The starting design is a 93-residue helical minibinder against S-adenosylmethionine decarboxylase proenzyme from Cyanophyceae. All structures and binding effects here are computed rather than measured, so they could be mistaken.

Target sequence: MEFCGTHLLVEFSDCRNTELLDDLDQIEEVMREGLKVANFTLVQLFSHKFYPIGVTSVAIVSESHVSIHTYPETGHASIDIFHCSDGSLQLLRLMDYLKLHFEPSQFSYAEATRGRHLKVSTSTSACLLHSVA

Starting binder: GSVNLSPEEKKEITELAEKIFNLVVKHYNLSEEVKDFLAKILKYFKEQMSKKKAKELIYELLDMADDFLLKNDISVEDKSIIYSFIIKIVHLL

Predicted structure:
Amino acid sequence: MEFCGTHLLVEFSDCRNTELLDDLDQIEEVMREGLKVANFTLVQLFSHKFYPIGVTSVAIVSESHVSIHTYPETGHASIDIFHCSDGSLQLLRLMDYLKLHFEPSQFSYAEATRGRHLKVSTSTSACLLHSVA
Amino acid sequence: GSVNLSPEEKKEITELAEKIFNLVVKHYNLSEEVKDFLAKILKYFKEQMSKKKAKELIYELLDMADDFLLKNDISVEDKSIIYSFIIKIVHLL
Repeated sequence: MEFCGTHLLVEFSDCRNTELLDDLDQIEEVMREGLKVANFTLVQLFSHKFYPIGVTSVAIVSESHVSIHTYPETGHASIDIFHCSDGSLQLLRLMDYLKLHFEPSQFSYAEATRGRHLKVSTSTSACLLHSVA
Repeated sequence: GSVNLSPEEKKEITELAEKIFNLVVKHYNLSEEVKDFLAKILKYFKEQMSKKKAKELIYELLDMADDFLLKNDISVEDKSIIYSFIIKIVHLL
């Protein structure tokens, strides 16, 4: 199998929306809205609120899966976006939608081409658009 | 919501959207093709922002972007800049 899909691994650092990071209901709302904007079809959504802090939310979508893991203690979110076909635009739409809501000061991502020959590329960027007032 | 913007609200949102556009084209090393496309997005946003709800407008702008990105060889980073710009300016509404 030469190609099995594209995986986007996303890290949001120093997120300014600290309330979102520890609020299960807000995380689920952002997930559902983001999936719609990015043209993913939500099949099932499971979330867990950890004690004392932190949320994990996992969506099974027709196209594969999306997950969000938050670390409110450090202002961080780790996100997986996997699409089992050529969904590269859908991955970016979802990443940028989530970026608006988490308001990270910096973000990085890795794009993995899944299949027989795994290929990975990485990028790190400051979030200029969130600094505009 | 955005259909009933006052003239003052429309002016303020327009100025913010133009500020975001100018910042993006100044900060990033974008091709003329991408800059022209972002200008097209801004123009459409300004024309439609008082006629359509934010929920409708975001899909129209994102569909315009998808059409552009499928027809042109644009880097992953520039694709992300285009989507971020669209999502950010619609969020002003």

Binder helices 3 and 4 sit against the target helix that carries L89, L92, R93, D96 and L100. They cover its leucines, while binder D63 and D66 form salt bridges with R93, and binder S80 and S84 hydrogen-bond to D96. Binder helix 1 and the following loop meet a second patch near the target's C-terminus, at L128 and V132. Each mutant is compared with the reference, meaning the best design so far.

## Mutant 1: H27W

The H27W interface is likely far worse than that of the reference. Binder H27, in helix 1, rests against target L128, and with tryptophan there the binder has no reliable placement. The larger ring may be hard to accommodate.

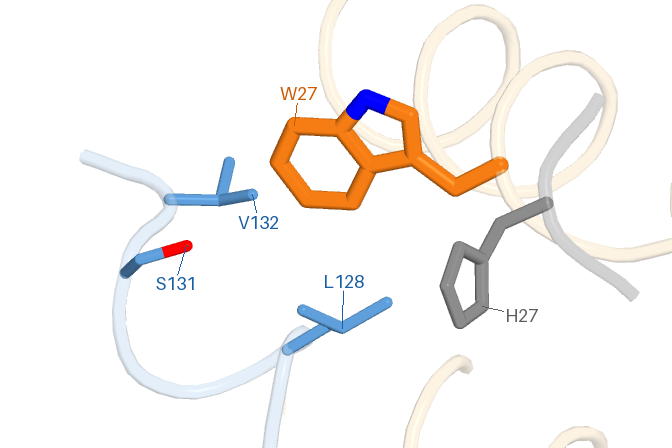
H27W beside target L128, S131 and V132, with the old side chain gray, the new one orange and target residues blue. In every panel, a dashed line is a polar contact in that particular model; the text goes by what most predictions agree on, which may be fewer bonds.

## Mutant 2: S80H

The S80H variant is predicted to lose much of its affinity. Binder S80, in helix 4, hydrogen-bonds to target D96, whereas the mutant gives no convincing complex. Histidine can also hydrogen-bond, but is probably too bulky to do so from the same spot.

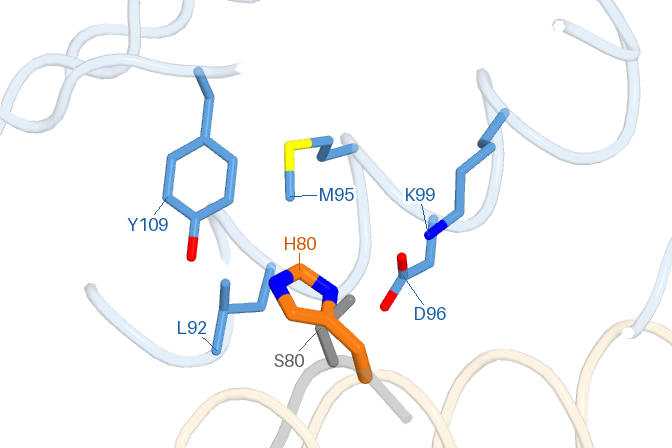
S80H with target L92, M95, D96, K99 and Y109.

## Mutant 3: L70F

According to the structural model, L70F sharply decreases binding. Binder L70, in helix 3, is one of several residues surrounding target L89. Phenylalanine is still hydrophobic, yet the docking becomes uncertain, which suggests that shape matters here too.

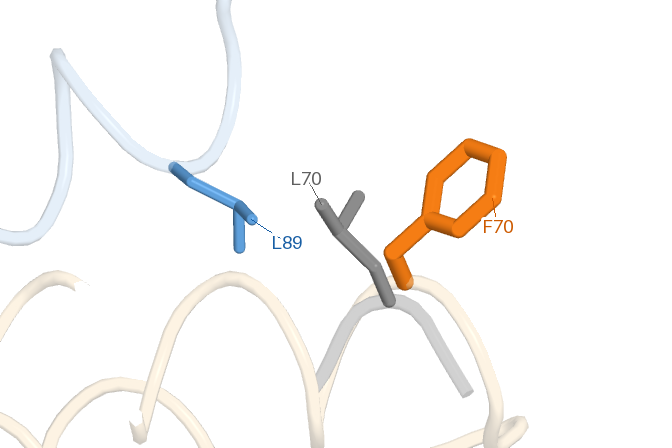
L70F next to target L89.

## Mutant 4: V24L and H27N

With V24L and H27N, the binder's predicted hold is far looser. In helix 1, V24 only grazes target L129 and H27 lies against target L128. The mutant has no dependable binding mode. Added bulk at 24 or loss of the ring at 27 could be responsible, and the two cannot be separated.

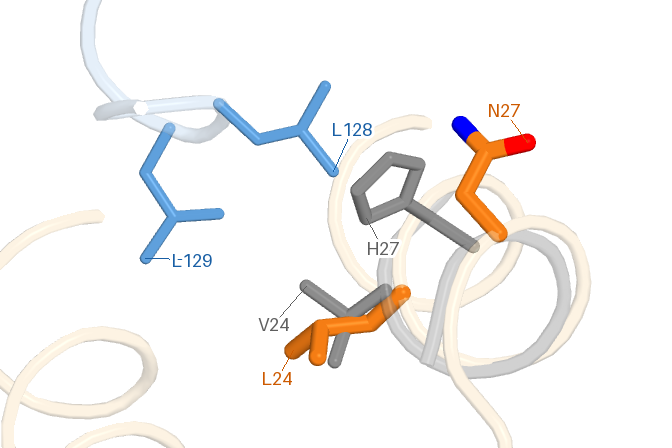
V24L and H27N laid onto the reference pose, near target L128 and L129.

## Mutant 5: L62I

What L62I does, basically, is greatly reduce predicted binding. Binder L62, in helix 3, leans on target R93 and hydrogen-bonds to it through its own backbone. With isoleucine, no clear arrangement emerges. Branching closer to the backbone may disturb the packing or the helix.

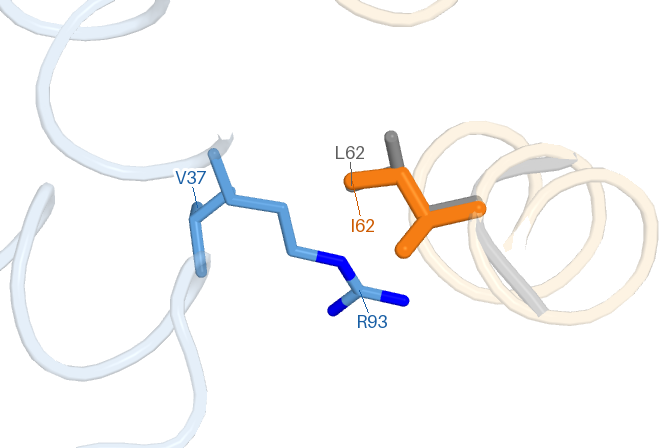
L62I superimposed on the reference pose, with target V37 and R93.

## Mutant 6: L62D

L62D likely gives a much poorer interface than the reference. An aspartate near target R93 might seem attractive, but the mutant cannot be placed with confidence. Taken with L62I, this suggests that the site depends on leucine's particular nonpolar shape.

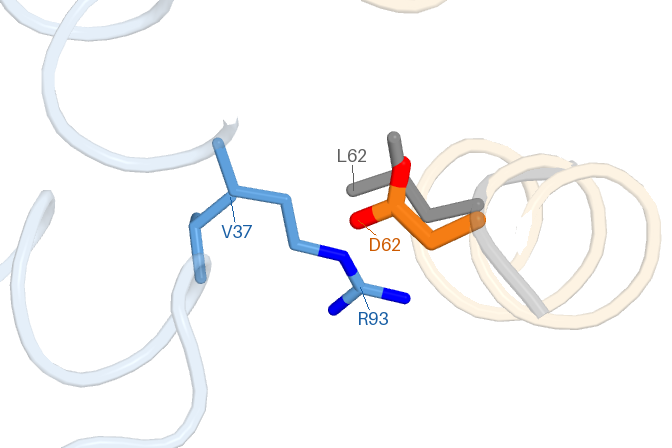
L62D laid onto the reference pose, with target V37 and R93.

## Mutant 7: D66W and I87F

The variant carrying D66W and I87F is expected to lose a great deal of affinity. Binder D66 pairs with target R93 and touches L89, while binder I87 contacts target D96, Y97 and L100. The mutant's position is unresolved. Losing the salt bridge is a plausible cause, but neither substitution is isolated.

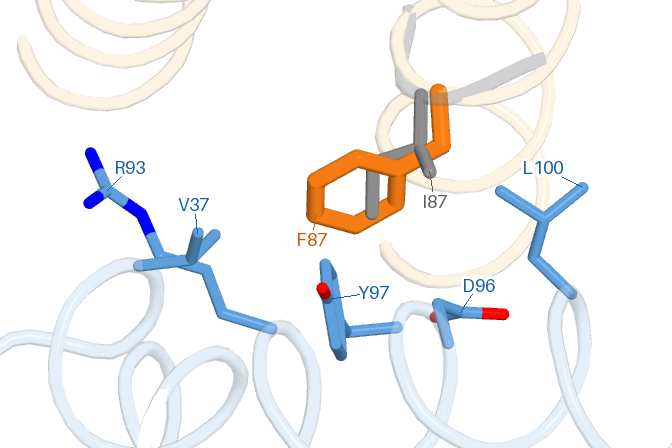
I87F overlaid on the reference pose, among target V37, R93, D96, Y97 and L100.

## Mutant 8: H91M

In the model, H91M decreases binding, though less severely than the preceding substitutions. Binder H91, near the end of helix 4, sits on target L100. Methionine ought to suit a leucine neighbor, yet the docking is unreliable, and the contacts don't say why.

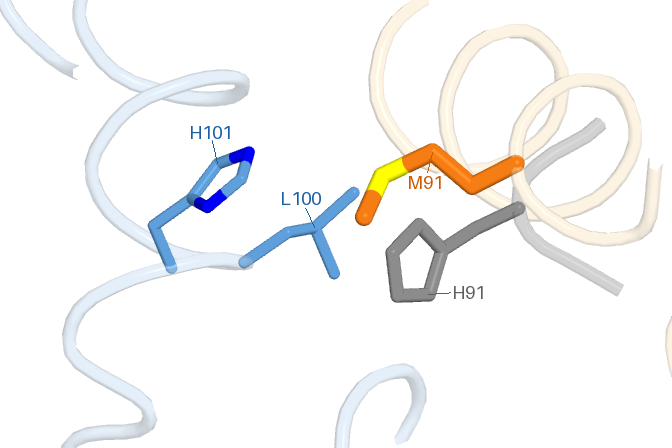
H91M beside target L100 and H101.

## Mutant 9: D73N

D73N makes the modelled grip much looser. Binder D73 lies in the loop between helices 3 and 4 without a persistent target contact, yet the mutant has no settled placement. The interface doesn't explain this, although the charge might support the loop.

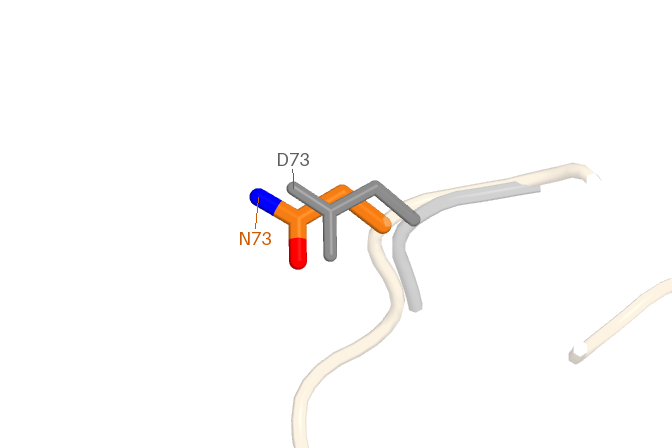
D73N, with no target residue close enough to draw.

## Mutant 10: I87Y

Put simply, I87Y gives predicted binding a large boost. The tyrosine in helix 4 keeps isoleucine's contacts with target D96, Y97 and L100, reaches V37 and R93 as well, and hydrogen-bonds to the R93 backbone. Binder K88 also gains a hydrogen bond to the backbone of target L129.

The ring probably fills space that isoleucine leaves open, with the hydroxyl anchoring it. I87Y is carried forward in the new reference.

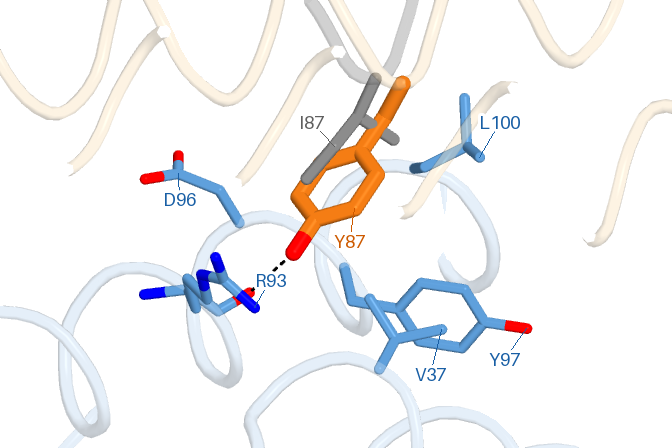
I87Y among target V37, R93, D96, Y97 and L100.

## Mutant 11: E47K

The E47K interface is likely about equal to that of the reference. Neither side chain at this helix 2 position makes a lasting target contact, which is presumably why the charge reversal is tolerated. It is not kept.

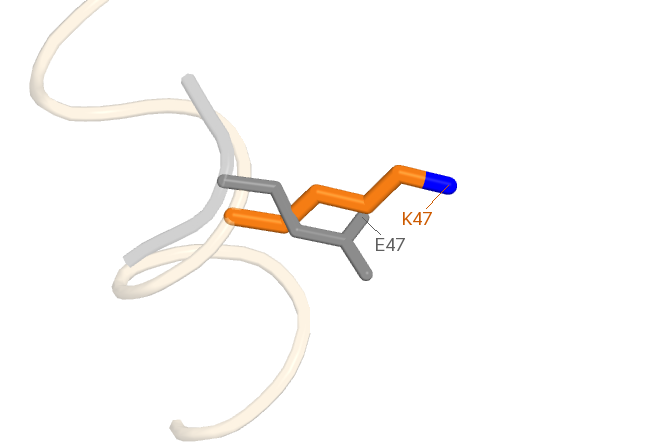
E47K, with no target residue near enough to show.

## Mutant 12: K88H

The K88H variant is predicted to gain affinity. Binder K88, in helix 4, hydrogen-bonds to the backbone of target L129 and touches A133. Histidine instead nestles against target L100 and L129, linking the two patches.

That packing apparently outweighs the loss of both the lysine's hydrogen bond and the one from binder S84 to target D96. K88H joins I87Y in the reference.

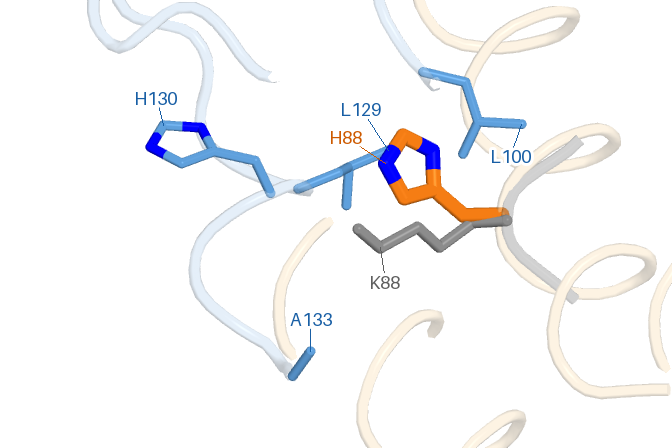
K88H with target L100, L129, H130 and A133.

## Mutant 13: V24F

The model has V24F decreasing binding steeply. Phenylalanine touches target L129, as valine does in the reference, but binder L23, H27 and Y28 all lose target L128, and H27 moves to L129. The big ring seems to pry its neighbors away from their partner.

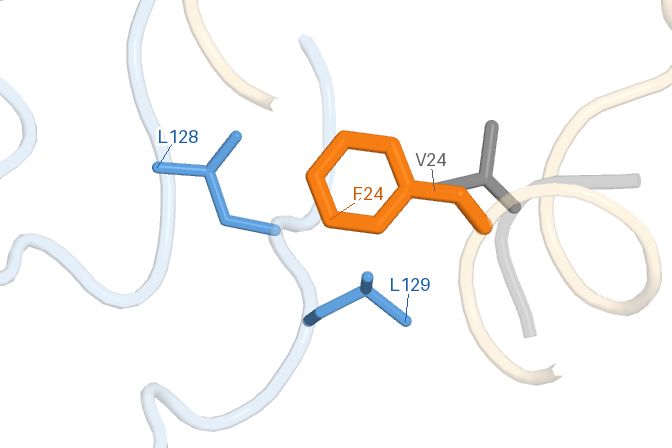
V24F next to target L128 and L129.

## Mutant 14: E77D

With E77D, the computed hold is neither appreciably tighter nor looser. Binder E77, in helix 4, hydrogen-bonds to target S123, and aspartate bonds to both S123 and Y109. The extra bond may merely replace one with water. The reference keeps E77.

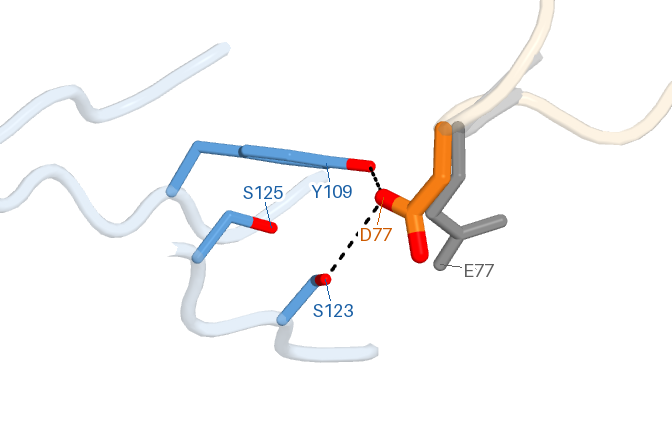
E77D near target Y109, S123 and S125.

## Mutant 15: Y83T

What Y83T does is cut predicted binding drastically. Binder Y83, in helix 4, stretches across target L89, L92, R93 and D96. Threonine is probably too short to cover that surface, and the mutant finds no trustworthy fit.

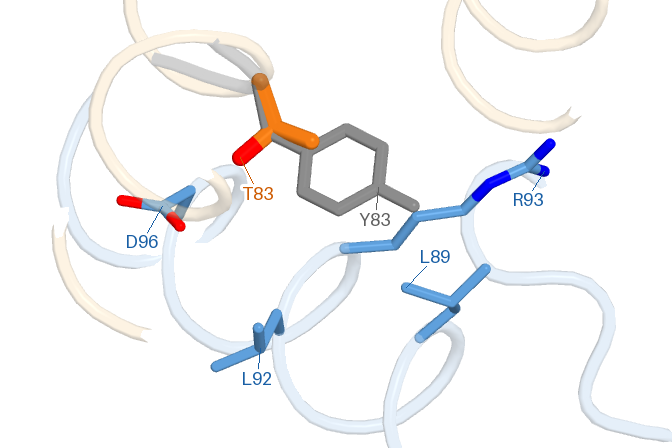
Y83T laid onto the reference pose, facing target L89, L92, R93 and D96.

## Mutant 16: K79Q

K79Q likely leaves the interface far worse than the reference's. Binder K79, in helix 4, lies along target L89 and L92, so its hydrocarbon stem may be the useful part. Glutamine has a shorter stem, and the resulting complex is poorly defined.

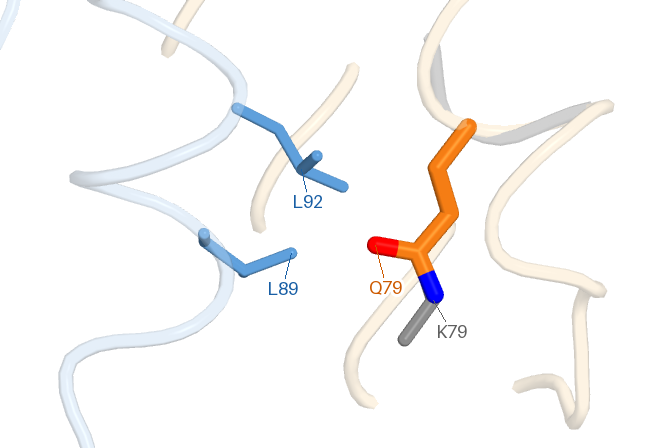
K79Q superimposed on the reference pose, by target L89 and L92.

## Mutant 17: D66T

The D66T variant is expected to suffer a large loss of affinity. Binder D66, in helix 3, touches target L89 and forms a salt bridge with R93, while the mutant has no secure placement. Both threonine and the earlier tryptophan remove the charge, consistent with that bridge being important.

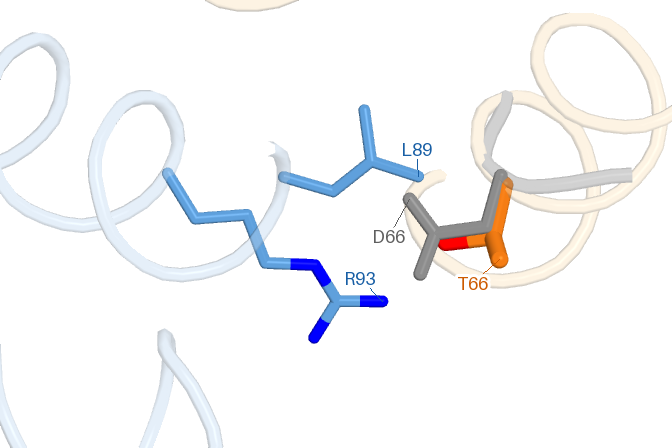
D66T overlaid on the reference pose, with target L89 and R93.

## Mutant 18: L16K and I20M

According to the model, L16K and I20M together increase binding. In helix 1, L16 has no regular partner, whereas lysine reaches target A133. Methionine keeps the contact that I20 makes with target V132 and adds L129. Binder Y28 also gains a hydrogen bond to the backbone of target A126.

Longer, flexible side chains may follow the target's tail better, though neither substitution can be credited alone. Both enter the reference.

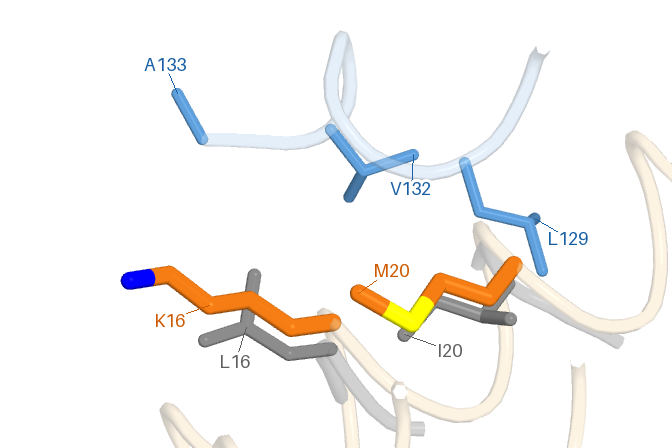
L16K and I20M beside target L129, V132 and A133.

## Mutant 19: Y83W and H91N

Combining Y83W and H91N makes the predicted hold far looser. Binder Y83 spans target L89, L92, R93 and D96, and binder H91 covers target L100. The mutant cannot be docked convincingly. Tryptophan may be too wide, asparagine too small, or both.

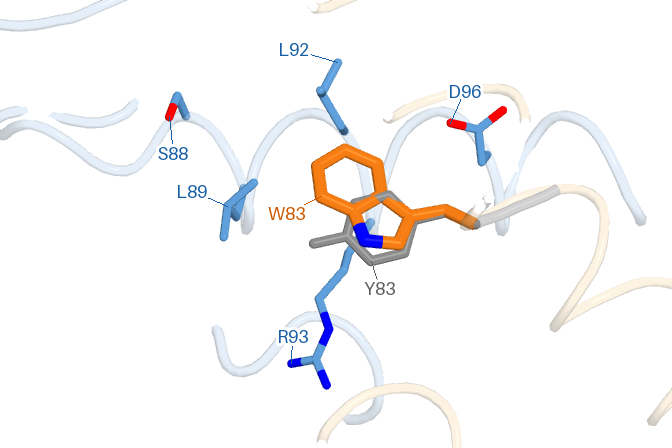
Y83W laid onto the reference pose, with target S88, L89, L92, R93 and D96.

## What the predictions favor

The best design overall carries L16K, I20M, I87Y and K88H. It is predicted to bind far better than the start, with a confidently modelled interface.

Final binder: GSVNLSPEEKKEITEKAEKMFNLVVKHYNLSEEVKDFLAKILKYFKEQMSKKKAKELIYELLDMADDFLLKNDISVEDKSIIYSFIYHIVHLL

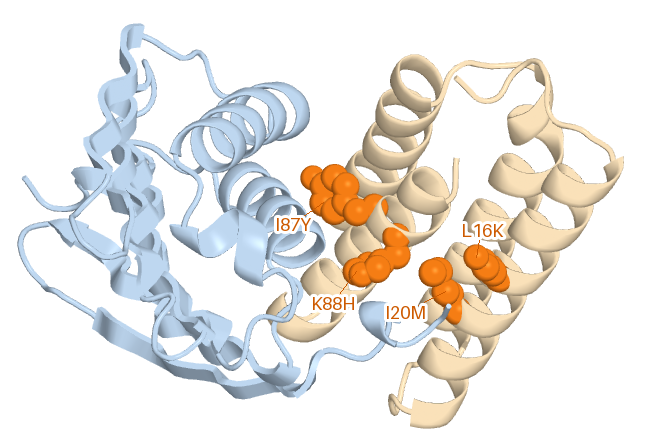
The final complex, with the target pale blue, the binder pale orange and side chains that differ from the start as orange spheres.

Along the target helix, the predictions favor tyrosines at binder positions 83 and 87 for broad coverage, the latter also bonding to the target backbone. Target R93 is best met by acidic side chains at 63 and 66 and leucine at 62. Binder L70 and the long stem of K79 suit target L89, a small hydroxyl at 80 suits target D96, and histidines at 88 and 91 suit target L100.

At the target's tail, they favor the binder pair K16 and M20, a compact valine at 24, and H27 and Y28 against target L128. The things to avoid are extra bulk at binder positions 24, 27, 70 and 80, a small residue at 83, replacement of L62, and loss of the aspartate at 66 or at 73, even though the latter has no lasting target contact.